# Fitting a minibinder to a thioredoxin-like protein

This site poses a problem of mixed chemistry. Nonpolar side chains, which favor being buried, lie beside charged groups and exposed loop backbone, which need water or a polar partner. The target is a thioredoxin-like protein in the BshC interaction network, and the binder is a helical protein of 83 residues. Every structure here, and every gain, loss or tie, is computed rather than measured.

Target sequence: MKEITTDQEWHDLFKQSDDGPVLLLKHSTTCPISAEAYDEFQSFINSSNENAHTYAMVKVIESRPVSNLISEELGVKHESPQLFILDKKQVKWVDSHFSITKKKIEKALA

Starting binder: SNELKRRLLRELMALLKAVKNDPNVDRAAVVRRVRKVAREMKREGGVDFSQADKAERKVKQGKLQREDVLEYVKAIMIVIANQ

Predicted structure:
């Protein structure tokens, strides 16, 4: 899981979605809801072929400007935790908070 | 502050688990504590809890079934988490 911290890394990640699905987690390191979502996402990654997709995260407090830019450019209201599946520069799927589970991620990619 | 947010979210998670897992938990006490947490966050950071209003109205009307209290605690946690 790659951490992005700059606008350029976000734009590169968004471009990478033309080559296959990109899974991007908005993560808060101080939030127990986000800790559970992070564990669910990591469990999904571990149970899949780790090279099947691009897996990334942004720390919403430490990298607030990038977190805000993602919401602005995608036109999706900020939530934390929030998990995107991006494909062909489109938001294919998004979910937030307690709804981010391994099962839902698997279903969204099926 | 981030430390206040972290401390209050940890407390709310413990309350959520108690409501979820303990059929004998004092749900009225949980609601009172959650309302105090929300007031603390509102005072310290000007946090807007309007998206939790529907769930709050239910518990203020005395609807304290497990699901009603869970809905309220989650709604408050989500607002704080989004900050």
């Amino acid at each position: 899981m790659k951490e992005i911290t700059t606008d350029q890394e976000w734009h590169d990640l968004f471009k990478q979605s033309d080559d296959g699905p990109v899974l991007l987690l908005k993560h808060s390191t101080t939030c127990p809801i986000s800790a559970e979502a992070y564990d669910e996402f990591q469990s999904f990654i571990n149970s899949s072929n780790e090279n099947a997709h691009t897996y990334a995260m942004v720390k919403v407090i430490e990298s607030r400007p990038v977190s805000n830019l993602i919401s602005e450019e995608l036109g999706v209201k900020h939530e934390s935790p929030q998990l995107f599946i991006l494909d062909k520069k489109q938001v294919k799927w998004v979910d937030s908070h307690f709804s981010i589970t391994k099962k839902k991620i698997e279903k969204a990619l099926a | 502050s981030n430390e206040l947010k972290r401390r209050l979210l940890r407390e709310l998670m413990a309350l959520l688990k108690a409501v979820k897992n303990d059929p004998n938990v004092d749900r009225a006490a949980v609601v009172r504590r959650v309302r105090k947490v929300a007031r603390e966050m509102k005072r310290e950071g000007g946090v807007d809890f309007s998206q939790a209003d529907k769930a709050e109205r239910k518990v203020k009307q005395g609807k304290l079934q497990r699901e009603d209290v869970l809905e309220y605690v989650k709604a408050i946690m989500i607002v704080i988490a989004n900050q």

The binder's helix 1 lies against target Thr30 to Ile33, Ile61 and Phe98. Its helix 4 also meets target Ile33 and Phe98, along with His97 and the loop from His78 to Ser80. All edits are to the binder. Each mutant is made from the baseline, the best design so far, and compared with it.

## The contact faces of helices 1 and 4

Is the mutant with Arg6 to Glu, Met13 to Gln and Ile78 to Val an improvement on the baseline?

Prediction: No, a step backward. In the baseline, Arg6 meets target Thr30, Met13 covers target Pro32 and Ile33, and Ile78 rests against target His97 and Phe98. Polar glutamine and shorter valine may cover less nonpolar surface, but the mutant cannot be placed reliably, and no single edit can be blamed.

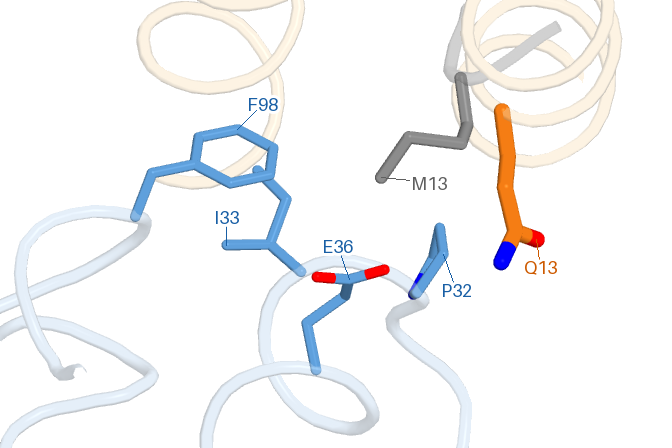
Met13 to Gln near target Pro32, Ile33, Glu36 and Phe98, with the old side chain gray, the new one orange and target residues blue. Dashes in these pictures mark polar contacts in a single prediction; a bond that most other predictions lack is treated as absent in the text.

Does Lys74 to Val affect binding?

Prediction: It seems to; modelled binding weakens. Lys74 in helix 4 lies against target Phe98, whereas the mutant's position is uncertain. Lysine's long hydrocarbon stem may reach a ring that valine cannot, and valine also suits helices less well.

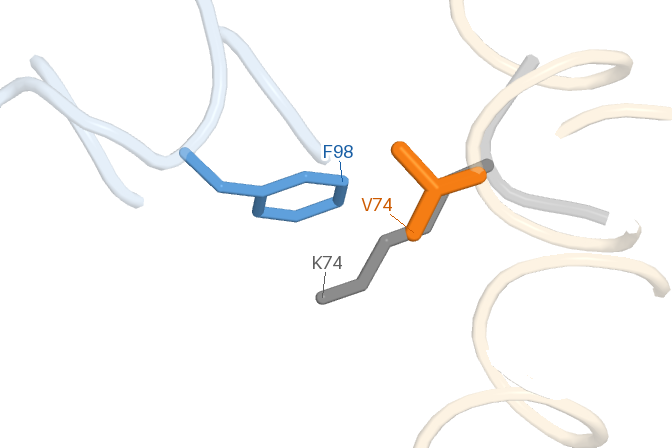
Lys74 to Val beside target Phe98.

With Gln51 to Leu, Met77 to Leu and Ile78 to Gln, does the binder hold on any differently?

Prediction: Yes, it is expected to lose hold. Gln51 in helix 3 only grazes target Lys77, while binder Met77 and Ile78 together cover target Ile33, His97 and Phe98. No dependable complex emerges, perhaps because that nonpolar cover is reshaped and made more polar.

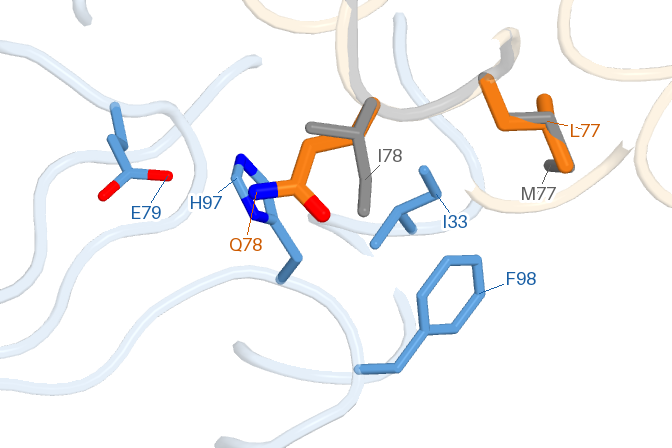
Ile78 to Gln and Met77 to Leu, overlaid on the baseline pose, with target Ile33, Glu79, His97 and Phe98.

Does binding get better or worse with Asn2 to Val, Leu9 to Phe and Asn82 to His?

Prediction: Worse, most likely. In the baseline, Asn2 touches target Ile61, Leu9 fits against target Cys31 and Pro32, and Asn82 hydrogen-bonds to target His78, His97 and the Ser80 backbone. The larger rings may crowd these places, though the mutant's contacts cannot be assigned.

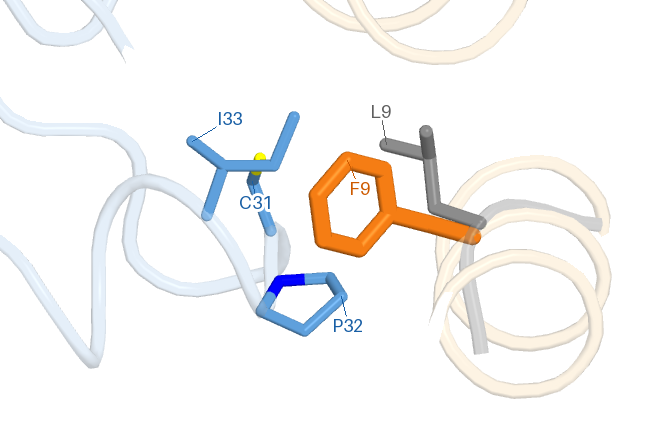
Leu9 to Phe, overlaid on the baseline pose, with target Cys31, Pro32 and Ile33.

Do Met77 to Leu, Ile78 to Ala and Ala81 to Met improve on the baseline?

Prediction: No, they set it back. Ala81 in helix 4 lightly brushes target Cys31, Ile33 and Ser80, so methionine may lack room there, while alanine at 78 offers little to target His97 and Phe98. With no trustworthy placement, both explanations remain tentative.

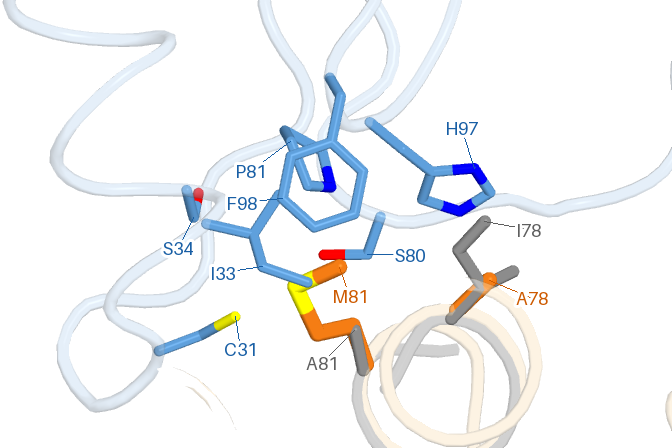
Ile78 to Ala and Ala81 to Met, overlaid on the baseline pose, with target Cys31, Ile33, Ser34, Ser80, Pro81, His97 and Phe98.

Does Met13 to Gln alone affect binding?

Prediction: It doesn't appear to, and the baseline stands. Glutamine keeps the contact with target Pro32 and gives up Ile33 at no evident cost. This edit alone therefore does not explain the first mutant's setback.

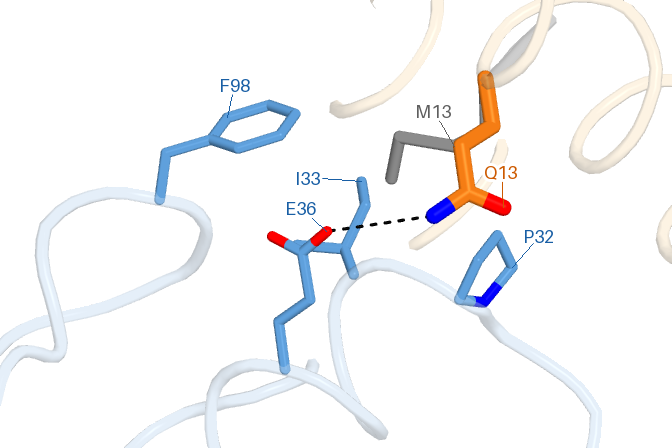
Met13 to Gln with target Pro32, Ile33, Glu36 and Phe98.

If we swap in Lys5 to Asp, Leu16 to Phe and Gln83 to Arg, does the grip change?

Prediction: Yes, the computed grip loosens. In the baseline, Lys5 skims target Ser28 and Ile61, Leu16 leans on target Phe98, and the Gln83 backbone hydrogen-bonds to target Arg64. The mutant finds no clear seat on the target, leaving the cause unresolved.

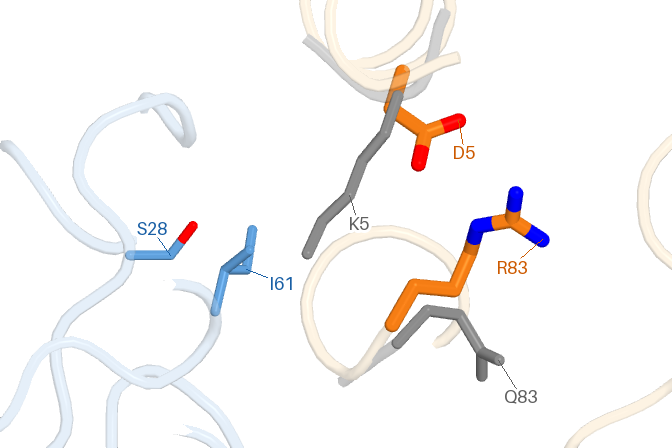
Gln83 to Arg and Lys5 to Asp, with target Ser28 and Ile61.

## The binder's two ends and the surface between

Is binding better or worse with Asn2 to Glu?

Prediction: Most likely neither, so the edit is set aside. Asn2, at the start of helix 1, rests on target Ile61, while glutamate only brushes it and target Thr30. Close contact here seems dispensable.

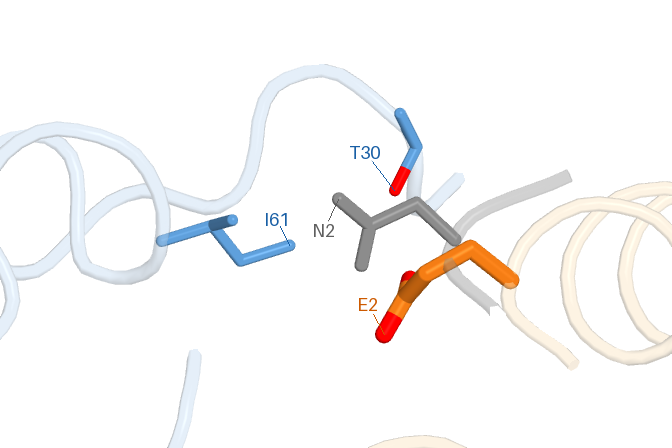
Asn2 to Glu near target Thr30 and Ile61.

Is Asn2 to Glu together with Arg6 to Glu an improvement?

Prediction: Yes, and both edits enter the baseline. Glu2 grazes target Ile61, and Glu6 meets target Thr30 as arginine does. Since Glu2 alone is neutral, the gain points to Glu6, by itself or with Glu2. Negative charge may suit the neighborhood of target Arg64, although no salt bridge appears. The first mutant also carries Glu6, which casts suspicion on its Ile78 to Val edit.

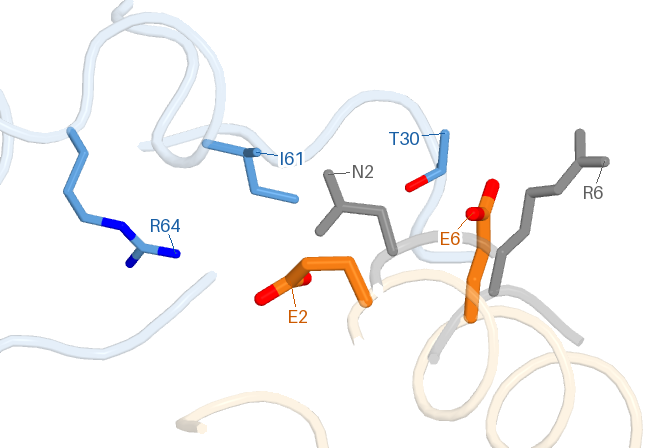
Arg6 to Glu and Asn2 to Glu, with target Thr30, Ile61 and Arg64.

Do Glu6 to Asn, Met13 to Trp and Lys74 to Ser affect binding?

Prediction: They seem to; modelled binding weakens sharply. The baseline residues touch target Thr30, the Pro32, Ile33 and Glu36 patch, and Phe98, respectively, but the mutant has no reliable fit. Lost charge at 6, bulk at 13 and shorter reach at 74 could each contribute.

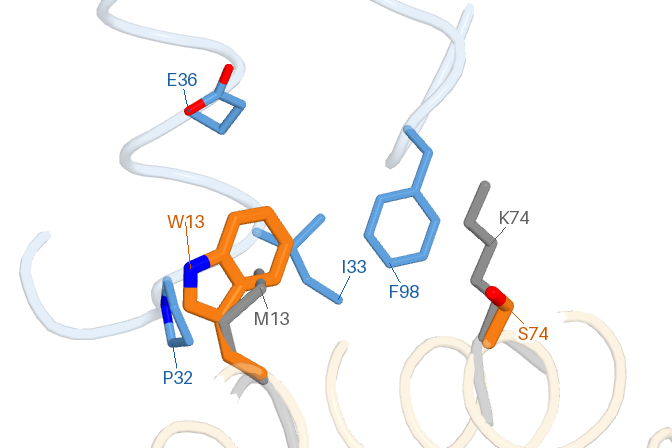
Met13 to Trp and Lys74 to Ser, with target Pro32, Ile33, Glu36 and Phe98.

With Asn82 to Asp, does the binder hold on any differently?

Prediction: Yes, it is expected to hold far better, and Asp82 joins the baseline. At the end of helix 4, both residues hydrogen-bond to target His97 and the Ser80 backbone. Aspartate has nearly the same shape, but its charge may strengthen those bonds, apparently enough to outweigh the like charge of nearby target Glu79.

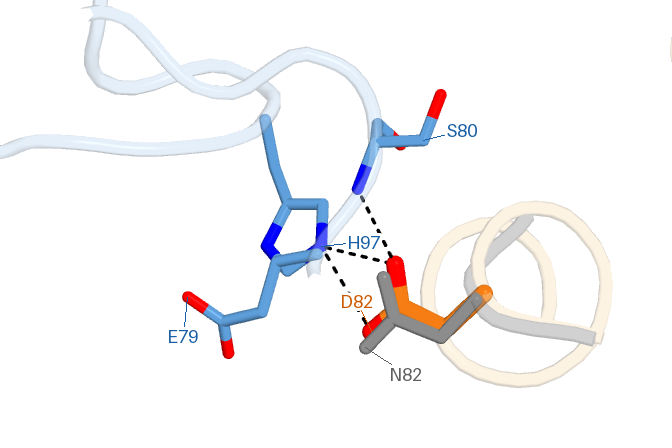
Asn82 to Asp with target Glu79, Ser80 and His97.

## The contact helices and their supporting scaffold

Does binding get better or worse with Leu8 to Lys, Ala28 to Leu and Glu56 to Asp?

Prediction: Most likely neither, and the baseline stays. These positions, in helices 1, 2 and 3, make no lasting contact with the target before or after. Elsewhere, binder Glu2 loses its contact with target Ile61, without apparent penalty.

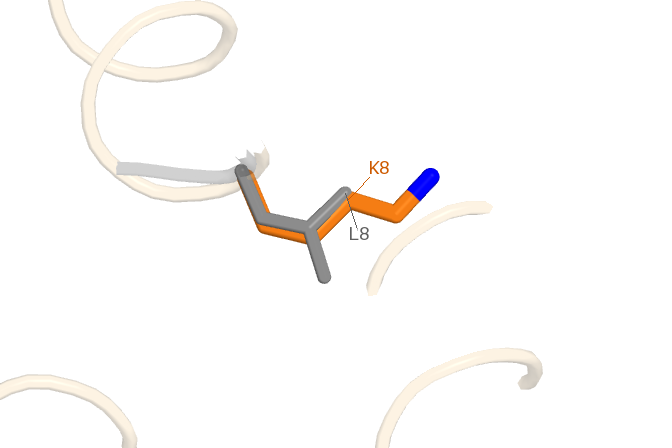
Leu8 to Lys, with no target residue near enough to draw.

Is Met13 to Tyr an improvement on the baseline?

Prediction: No, roughly equal, so methionine remains. Met13 touches target Pro32, Ile33 and Glu36. Tyrosine gives up Ile33 but adds a hydrogen bond to Glu36, possibly an even trade.

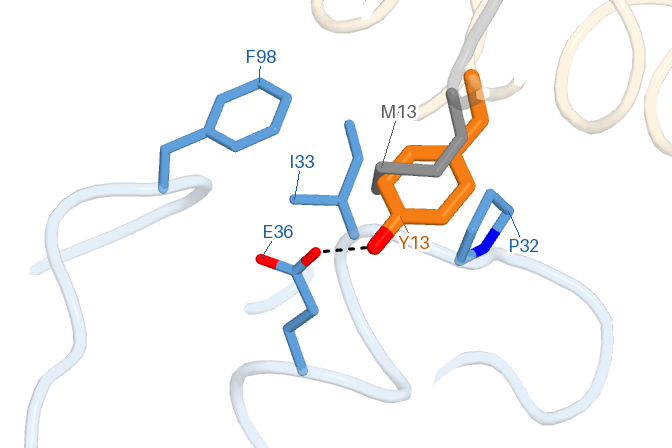
Met13 to Tyr with target Pro32, Ile33, Glu36 and Phe98.

Do Gly45 to Ala, Val47 to Ile and Lys58 to Arg affect binding?

Prediction: They seem to; computed binding improves, and all three are carried forward. They sit in helix 2, the following loop and helix 3, with no persistent target contact in either form. Elsewhere, the Gln83 backbone regains the hydrogen bond to target Arg64 seen in the starting design. A steadier fold is plausible, since alanine favors helices more than glycine does, but no edit can be singled out.

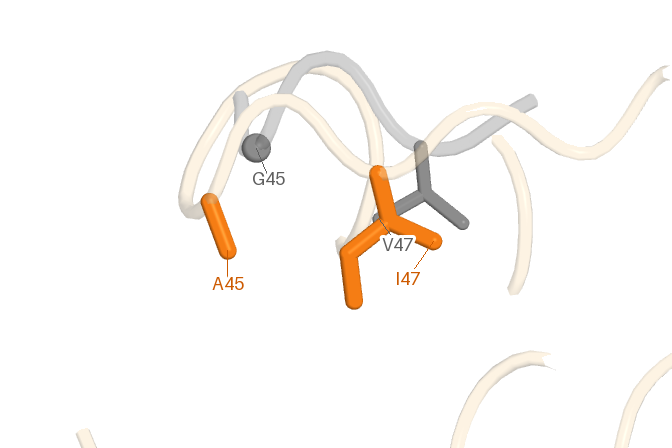
Gly45 to Ala and Val47 to Ile, with no target residue near enough to draw.

If we swap in Met77 to Leu alone, does the grip change?

Prediction: Yes, the modelled grip weakens, so Met77 stays. Methionine spans target Ile33 and Phe98, whereas leucine reaches only Ile33. Binder Met13 also shifts from target Ile33 to Phe98. A long, flexible chain seems to bridge this patch better than a branched one, which may partly explain the earlier mutants carrying Leu77.

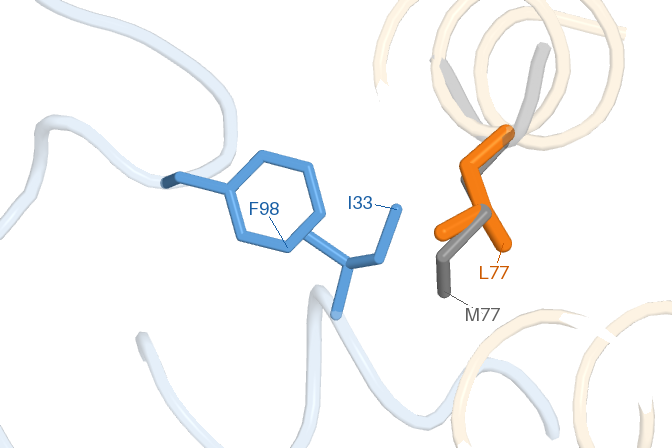
Met77 to Leu with target Ile33 and Phe98.

Is binding better or worse with Ala52 to Val?

Prediction: Most likely neither, so alanine remains. Neither side chain at this helix 3 position keeps in touch with the target, and the scaffold seems to accommodate the extra bulk.

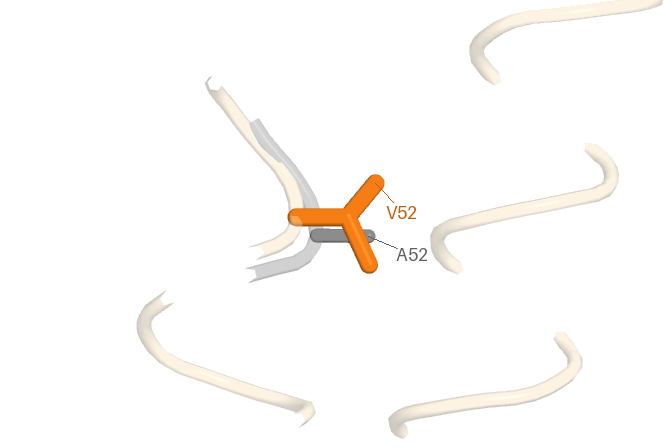
Ala52 to Val, with no target residue near enough to draw.

Is Glu6 to Leu an improvement on the baseline?

Prediction: No, a large step backward, so Glu6 stays. Both side chains lie against target Thr30, so the contacts do not explain the drop. With arginine and leucine each faring worse than glutamate, negative charge may be what matters here.

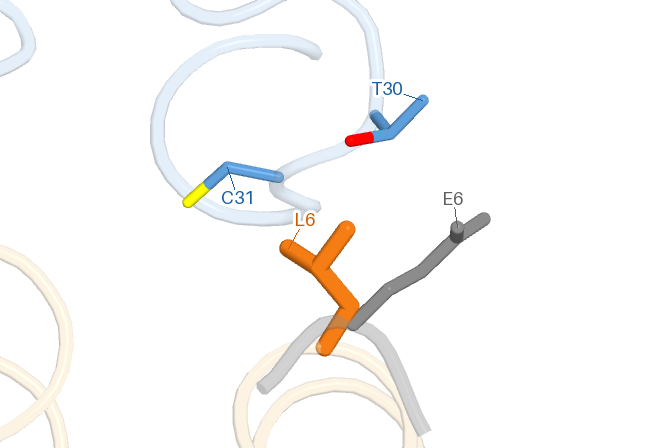
Glu6 to Leu with target Thr30 and Cys31.

## The whole interface

The best design carries Asn2 to Glu, Arg6 to Glu, Gly45 to Ala, Val47 to Ile, Lys58 to Arg and Asn82 to Asp. It is predicted to bind far better than the starting design, with a confidently modelled interface.

Final binder: SEELKERLLRELMALLKAVKNDPNVDRAAVVRRVRKVAREMKREAGIDFSQADKAERRVKQGKLQREDVLEYVKAIMIVIADQ

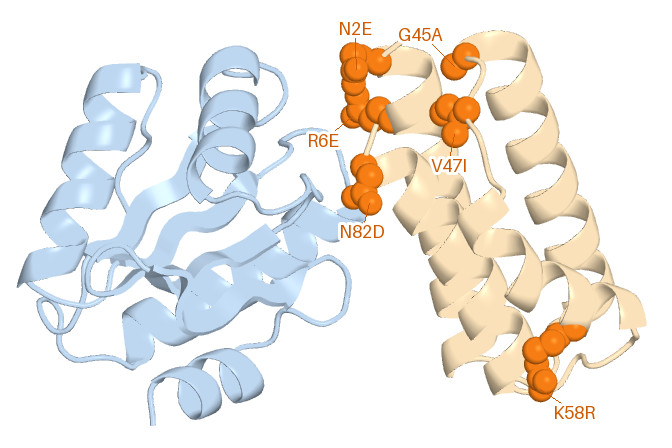
The final complex, with the target pale blue, the binder pale orange and side chains that differ from the start as orange spheres.

The predictions favor a nonpolar center flanked by acidic side chains. Binder Leu9 and Met13 cover target Cys31 to Ile33, while binder Leu16, Lys74, Met77 and Ile78 surround target Phe98. The clearest gain is aspartate at binder position 82, hydrogen-bonded to target His97 and the Ser80 backbone, and glutamate is favored at 6, beside target Thr30. In the final model, binder Lys17 also forms a salt bridge with target Glu36, and the binder's Gln83 backbone bonds to target Arg64.

The predictions also favor keeping long, flexible side chains at binder positions 74 and 77, while 13 tolerates glutamine or tyrosine. They argue against valine at 74, leucine at 77 and especially leucine at 6. Smaller or polar residues at 78 and bulkier ones at 9, 16, 81 or 82 also look unfavorable, though those edits appear only alongside others.